User: The target is a heterokaryon incompatibility domain-containing protein from the Fusarium sambucinum species complex: MHHFQYITLLPQEIRVLELEPGAIGENLVGNIRHKVLSPKDNEIPKFEALSYTWGGPSQPQLISLRNDPTSDNLVSTSKMIPLNIGNNLAVALRALRLPTGRRVLWCDQICINQADLEERSRQVQRMSDVYSFADRV

The starting design is a 91-residue minibinder: MKIIIKRKFRMGGEYFVITKDEDGRIELYKLDENGDPDVFAKSNAFSISKLDPDNFTEDDAKKLIIKNLGLSPKAQTAFIGFLITYIRYLQ

This is the structural model for those sequences.
């Protein structure tokens, strides 16, 4: 079974999705970064937070993801692993994706490890901070 | 009415609590200086059981927003976006 596996998130961190540019019909591709979200004097990371409904149980769509938590020093061409996402999120990502530039986004379906109930609980507790600190919603 | 979910959060420099009862009715309160729900800063009741939580809209979130909070347009937009996402975690 080949599925995306999250790298452990430190208590002060959130994940962000760096959405790669592409034409409307191209597969969705992104990088997962870890960022410190601290309410004190630290520099707040730049990202946009998405608001969308998950919608009903629709056909899942795919996004290809690379774990690149530190963004600058990964040795590698980490492999791209597909993740199933809901149709509404896929539509939103395609509408937001730029033809030539990356976009740094937060969306709960991708940025929270939904299978890790302890992480999920911690990230939900911080969710109001995510939306408060985002550059744009 | 029995409250089955009660969650606190901070938004726009203020503290709030959101509640869900057995019938799926959702209410939002601003907290006062003592951490108690401010009965004069309360949202209209909103029944999630009549709405598919997966289809909770911006207009639905606006109905939960308490009037006269003095929020900047950016803070109000953030509040709406937060509610649209957060509501699914009240299941």
């Amino acid at each position: 079974m080949h599925h995306f596996q999250y790298i452990t998130l430190l208590p002060q961190e959130i994940r962000v999705l760096e959405l790669e540019p592409g034409a409307i019909g191209e597969n969705l591709v992104g990088n997962i970064r870890h960022k410190v979200l601290s309410p004190k004097d630290n520099e707040i990371p730049k990202f946009e937070a998405l608001s969308y409904t998950w919608g009903g149980p629709s056909q899942p769509q795919l996004i290809s993801l690379r774990n690149d938590p530190t963004s600058d020093n990964l040795v590698s061409t980490s492999k791209m692993i597909p993740l199933n996402i809901g149709n509404n999120l896929a539509v939103a990502l395609r509408a937001l994706r730029l033809p030539t530039g990356r976009r740094v986004l937060w969306c709960d379906q991708i940025c929270i490890n939904q299978a890790d109930l302890e992480e999920r609980s911690r990230q939900v507790q911080r969710m109001s901070d995510v939306y408060s600190f985002a550059d744009r919603v | 009415m029995k409250i089955i979910i009660k969650r606190k959060f901070r938004m726009g420099g203020e503290y709030f609590v959101i509640t869900k009862d057995e019938d799926g009715r959702i209410e939002l309160y601003k907290l006062d200086e003592n951490g108690d729900p401010d009965v004069f800063a309360k949202s209209n009741a909103f029944s999630i059981s009549k709405l598919d939580p997966d289809n909770f809209t911006e207009d639905d979130a606006k109905k939960l927003i308490i009037k006269n909070l003095g929020l900047s347009p950016k803070a109000q937009t953030a509040f709406i976006g937060f509610l649209i996402t957060y509501i699914r975690y009240l299941q």

How does it sit?

Reply: Every structure and effect described here is computed, not measured. The binder's second helix supplies most of the interface. Its Phe82, Thr85 and Tyr86 cover a patch around target Val124, Met127 and Tyr131, while its Arg88 and Tyr89 engage target Asp108. Binder residues 9 to 11, on the first strand, meet target Ser128.

User: Which way would mutating binder Asp54 to Tyr and Thr85 to Tyr move binding?

Reply: Sharply downward, in the prediction, with no reliable placement. Asp54 originally touches target Gly55, and Thr85 hydrogen-bonds to target Tyr131. A ring may overcrowd position 85, though either mutation could be responsible.

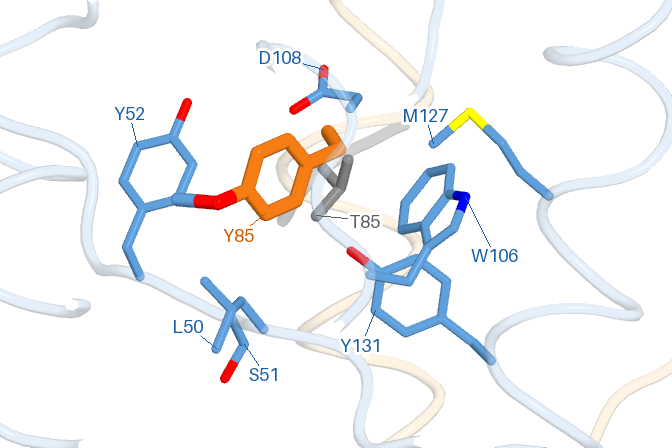
Thr85 to Tyr near target Asp108, Met127 and Tyr131, with the old side chain gray, the new orange and the target's residues blue. In every panel, a dashed line is a polar contact in that particular model; the text follows the consensus of the predictions, so the two can differ.

User: Would Phe82 to Leu with Arg88 to Tyr bind better or worse than the parent sequence?

Reply: Far worse, as modelled, and its position becomes uncertain. Leucine removes a ring from beside target Met127 and Tyr131, and tyrosine lacks the charge for Arg88's salt bridge to target Asp108.

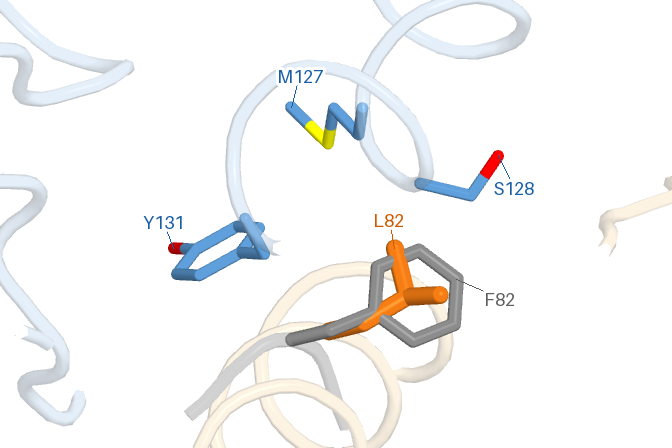
Phe82 to Leu beside target Met127, Ser128 and Tyr131.

User: Do Arg7 to Met, Ile84 to Val and Arg88 to Asp hold the target more firmly?

Reply: No, much less firmly, by prediction, and no convincing complex emerges. Valine shortens a side chain resting on target Ser51 and Tyr52, while aspartate may repel target Asp108.

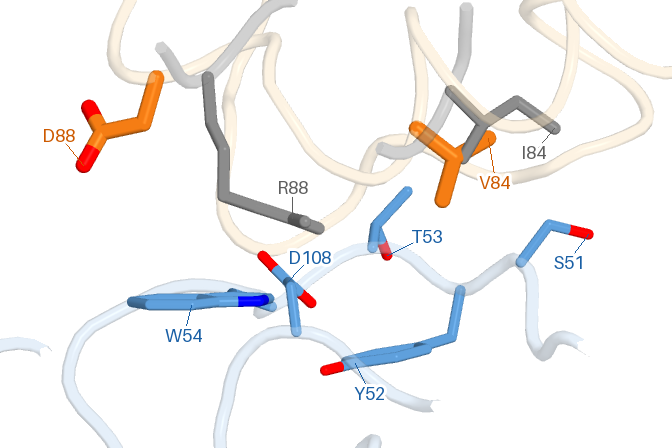
Arg88 to Asp and Ile84 to Val, laid onto the earlier pose, near target Ser51, Tyr52, Trp54 and Asp108.

User: Thr77 to Lys and Gly81 to Ala: good idea or bad?

Reply: Good; predicted affinity rises, and this becomes the parent sequence. Both positions previously only graze the target. Now both rest against target Val137, and Ala81 also against target Tyr131. Its methyl plausibly fills a gap and steadies the helix, but Lys77 may contribute too.

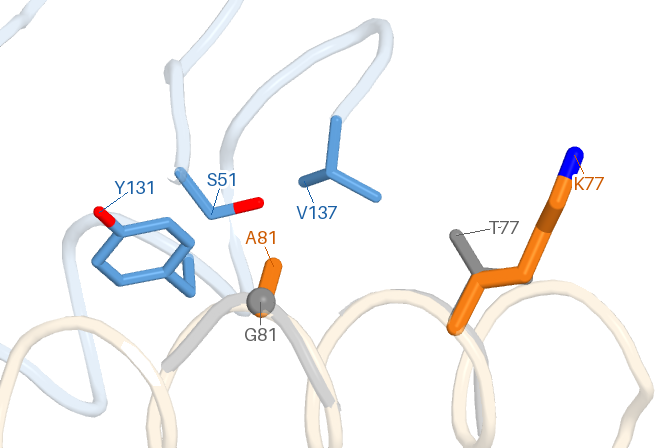
Gly81 to Ala and Thr77 to Lys near target Ser51, Tyr131 and Val137.

User: Where do Asp54 to Ser and Tyr86 to Ala take binding?

Reply: Downward, as computed. Ser54 makes a backbone hydrogen bond with target Gly55, but Ala86 scarcely reaches target Met127 and loses target Val124. Uncovering that hydrophobic patch is the likelier cost.

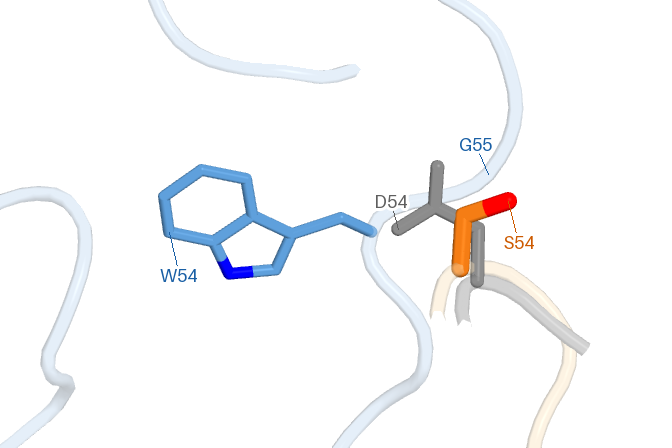
Asp54 to Ser beside target Trp54 and Gly55.

User: Is Arg7 to Leu with Tyr89 to Lys better or worse?

Reply: Predicted binding is far worse, without a dependable pose. Arg7 only brushes the target, whereas Tyr89 hydrogen-bonds to target Asp108 and Gln114 and lies against Arg120, Val124 and Met127. Lysine probably cannot replace both ring and hydroxyl.

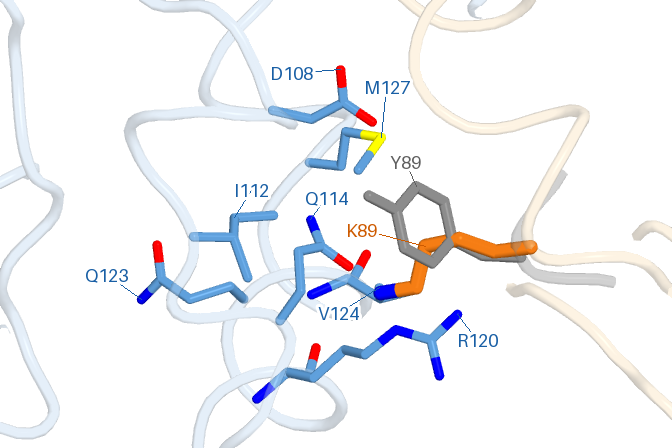
Tyr89 to Lys, laid onto the earlier pose, among target Asp108, Gln114, Arg120, Val124 and Met127.

User: I'm curious whether Tyr86 to His and Arg88 to Ile tighten the hold.

Reply: No, the expected hold is much weaker, and the placement is unclear. Histidine offers target Val124 and Met127 a smaller, more polar ring, and isoleucine lacks arginine's reach and charge. Either could matter.

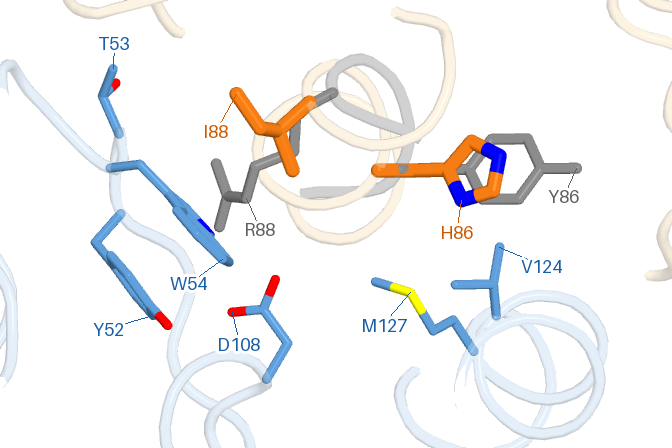
Arg88 to Ile and Tyr86 to His near target Trp54, Asp108, Val124 and Met127.

User: Glu58 to Arg and Ala78 to Lys: good or bad for binding?

Reply: Good; modelled affinity rises, and both are kept. Position 78 trades contact with target Tyr131 for hydrogen bonds to the target backbone at Ser132 and Ala134, also touching Ser132 and Val137. Lysine's amine suits exposed carbonyls, which may explain the gain. Arg58 just brushes target Ser51, and Arg88 loses its bond to target Tyr52.

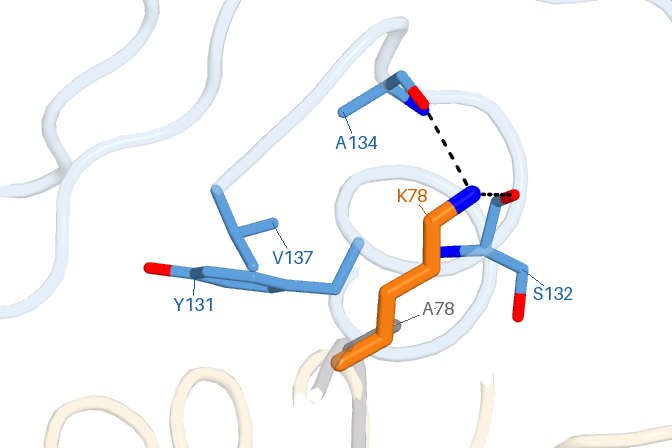
Ala78 to Lys near target Tyr131, Ser132, Ala134 and Val137.

User: In what direction do Arg7 to Ile and Phe9 to Asn move binding?

Reply: Steeply downward, by prediction. Ile7 hardly meets the target, and binder residues 9 to 11 all let go of target Ser128. Backbone bonds form elsewhere, but the strand appears to lose its seating.

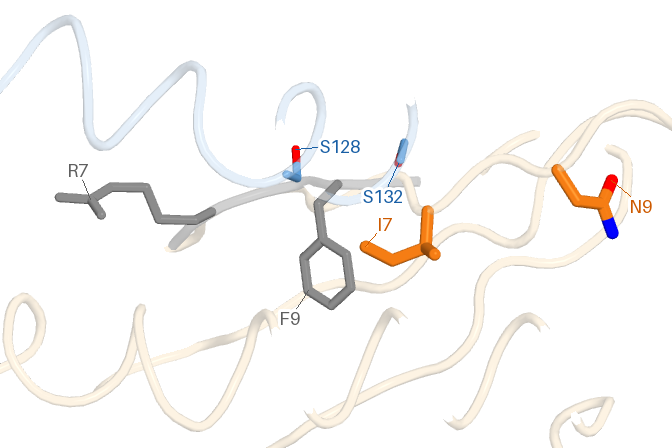
Arg7 to Ile and Phe9 to Asn near target Ser128 and Ser132, with the old binder laid onto the new pose.

User: Would Phe9 to Tyr with Phe82 to Leu bind better or worse?

Reply: Far worse, as computed. Both positions keep their target partners, and contacts even appear elsewhere, so the contacts do not explain the drop.

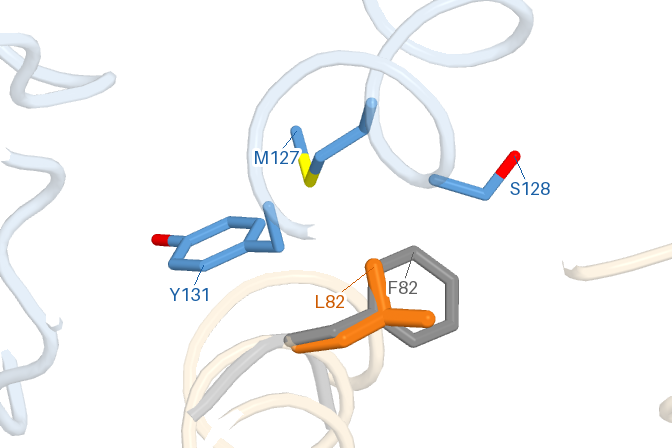
Phe82 to Leu against target Met127, Ser128 and Tyr131.

User: Do Ala81 to Phe and Arg88 to Lys give a firmer grip?

Reply: No, a looser one is predicted. Phe81 adds contact with target Ser51, and Lys88 bonds to target Tyr52 and Asp108, but binder Ile84 comes off target Ser51 and Tyr52. The new ring may displace it.

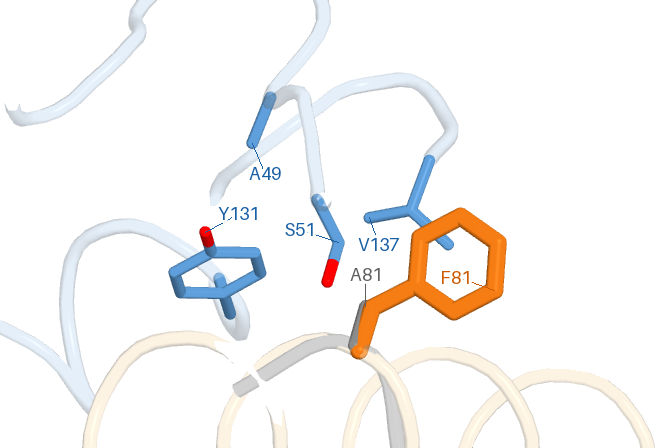
Ala81 to Phe near target Ser51, Tyr131 and Val137.

User: Met11 to His and Arg88 to Trp: good idea or bad?

Reply: Bad; predicted binding falls a long way. His11 gains hydrogen bonds to target Ser128 and Ser132, and Trp88 lies against target Trp54 as arginine does. These contacts leave the loss unexplained.

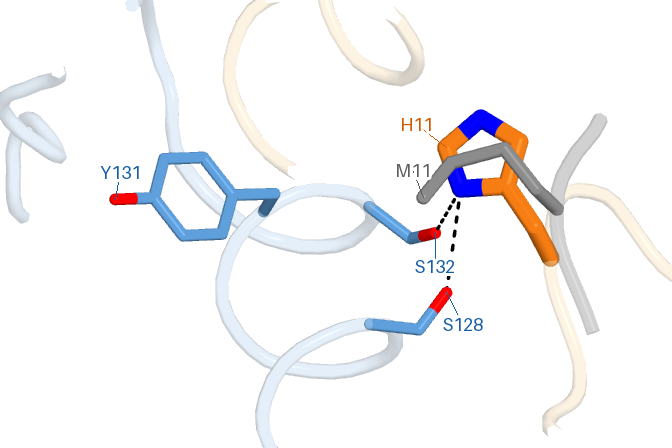
Met11 to His beside target Ser128, Tyr131 and Ser132.

User: Which way does binding go with Met1 to Ser and Ile84 to His?

Reply: Upward, as modelled, making this the parent sequence. His84 keeps isoleucine's contacts with target Ser51 and Tyr52 and adds hydrogen bonds to target Ser51 and Thr53. Binder Phe56 and Arg58 also bond to that loop, though Arg10 loses its bond to target Ser128. Position 1 makes no lasting contact, so matching a polar ring to a polar loop is the likelier cause.

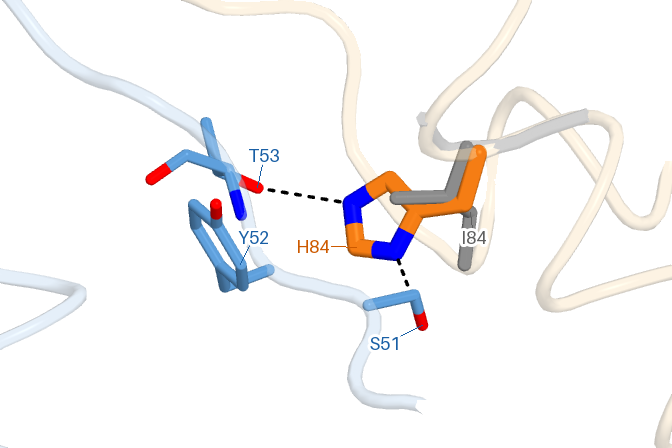
Ile84 to His beside target Ser51, Tyr52 and Thr53.

User: Is the variant with Ile4 to Val, Asp36 to Asn and Phe56 to Val better or worse?

Reply: Better, by prediction, and all three carry forward. Positions 4 and 36 have no stable target contact, and Val56 keeps the backbone bond to target Thr53. Arg10 regains its bond, but Lys78 stops packing against target Ser132 and Arg88 nears the similarly charged target Arg120. No clear cause emerges.

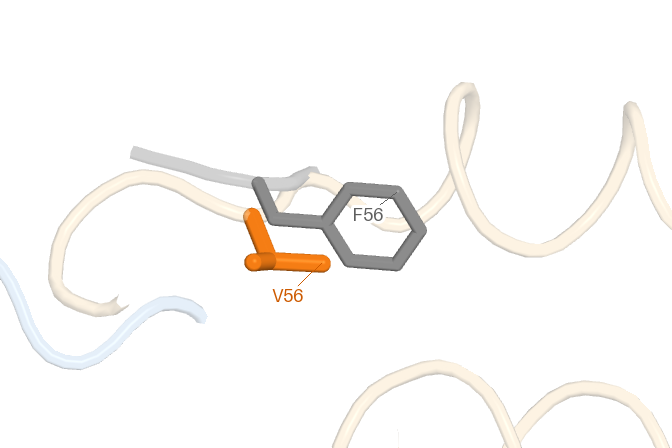
Phe56 to Val, with no target residue close enough to draw.

User: Would Asp54 to Glu, Ala81 to Tyr and His84 to Phe bind more firmly?

Reply: No, far less firmly, as computed. Glu54 loses the backbone bond to target Gly55, and Phe84 loses histidine's bonds to target Ser51 and Thr53. Tyr81 reaches target Ser51 and bonds form elsewhere, but apparently these cannot offset the losses along that loop.

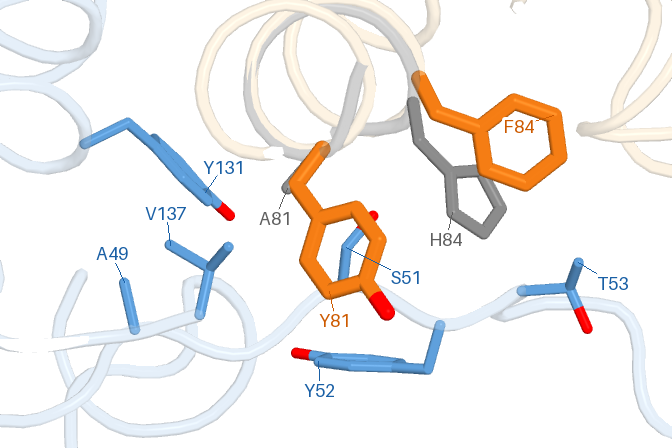
Ala81 to Tyr and His84 to Phe near target Ser51, Thr53, Tyr131 and Val137.

User: Gly12 to Ala and Asp54 to Asn: good or bad?

Reply: Neither, really; expected binding holds steady, and the parent sequence stays. Ala12 makes no lasting contact. Asn54 adds a backbone bond to target Trp54, and Arg88 regains bonds to target Tyr52 and Asp108, without evident benefit.

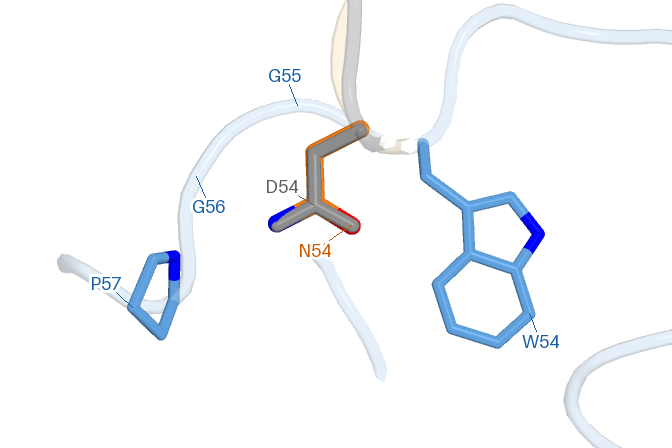
Asp54 to Asn beside target Trp54, Gly55, Gly56 and Pro57.

User: In what direction, if any, do Arg10 to Lys and Pro53 to Val move binding?

Reply: Predicted binding stays about level, so neither is kept. Lys10 preserves the backbone bond to target Ser128, which presumably does not require arginine, and position 53 still has no regular target partner.

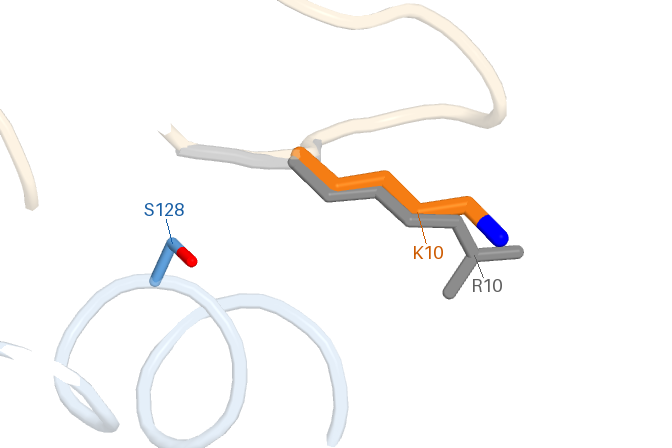
Arg10 to Lys beside target Ser128.

User: Which design is best overall?

Reply: The one combining Met1 to Ser, Ile4 to Val, Asp36 to Asn, Phe56 to Val, Glu58 to Arg, Thr77 to Lys, Ala78 to Lys, Gly81 to Ala and Ile84 to His. Its interface is confidently modelled, and it is predicted to bind far better than the start.

Its sequence is: SKIVIKRKFRMGGEYFVITKDEDGRIELYKLDENGNPDVFAKSNAFSISKLDPDNVTRDDAKKLIIKNLGLSPKAQKKFIAFLHTYIRYLQ

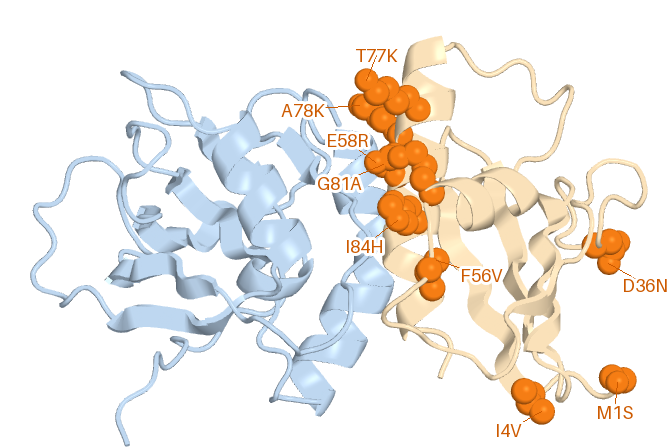
The whole final complex, with the target pale blue, the binder pale orange and side chains that differ from the start as orange spheres.

User: What does this target want from a binder?

Reply: The predictions favor a helix presenting aromatic Phe82, Tyr86 and Tyr89 to the patch around target Val124, Met127 and Tyr131, with the hydroxyls of binder Thr85 and Tyr89 adding hydrogen bonds. They favor a small alanine at 81, a lysine at 78 reaching the target backbone, and a histidine at 84 bonding to target Ser51 and Thr53. On the flanks, binder residues 9 to 11 rest at target Ser128, while 54 and 56 make backbone bonds to the target's loop.

Because the mutations come in groups, each preference is an inference. With that limit, the predictions argue against bulky rings at 81 or 85, smaller side chains at 82 or 86, and replacing Phe9 or Tyr89. They also favor a long, positive side chain at 88: every variant replacing that arginine fares worse, the one with lysine least so.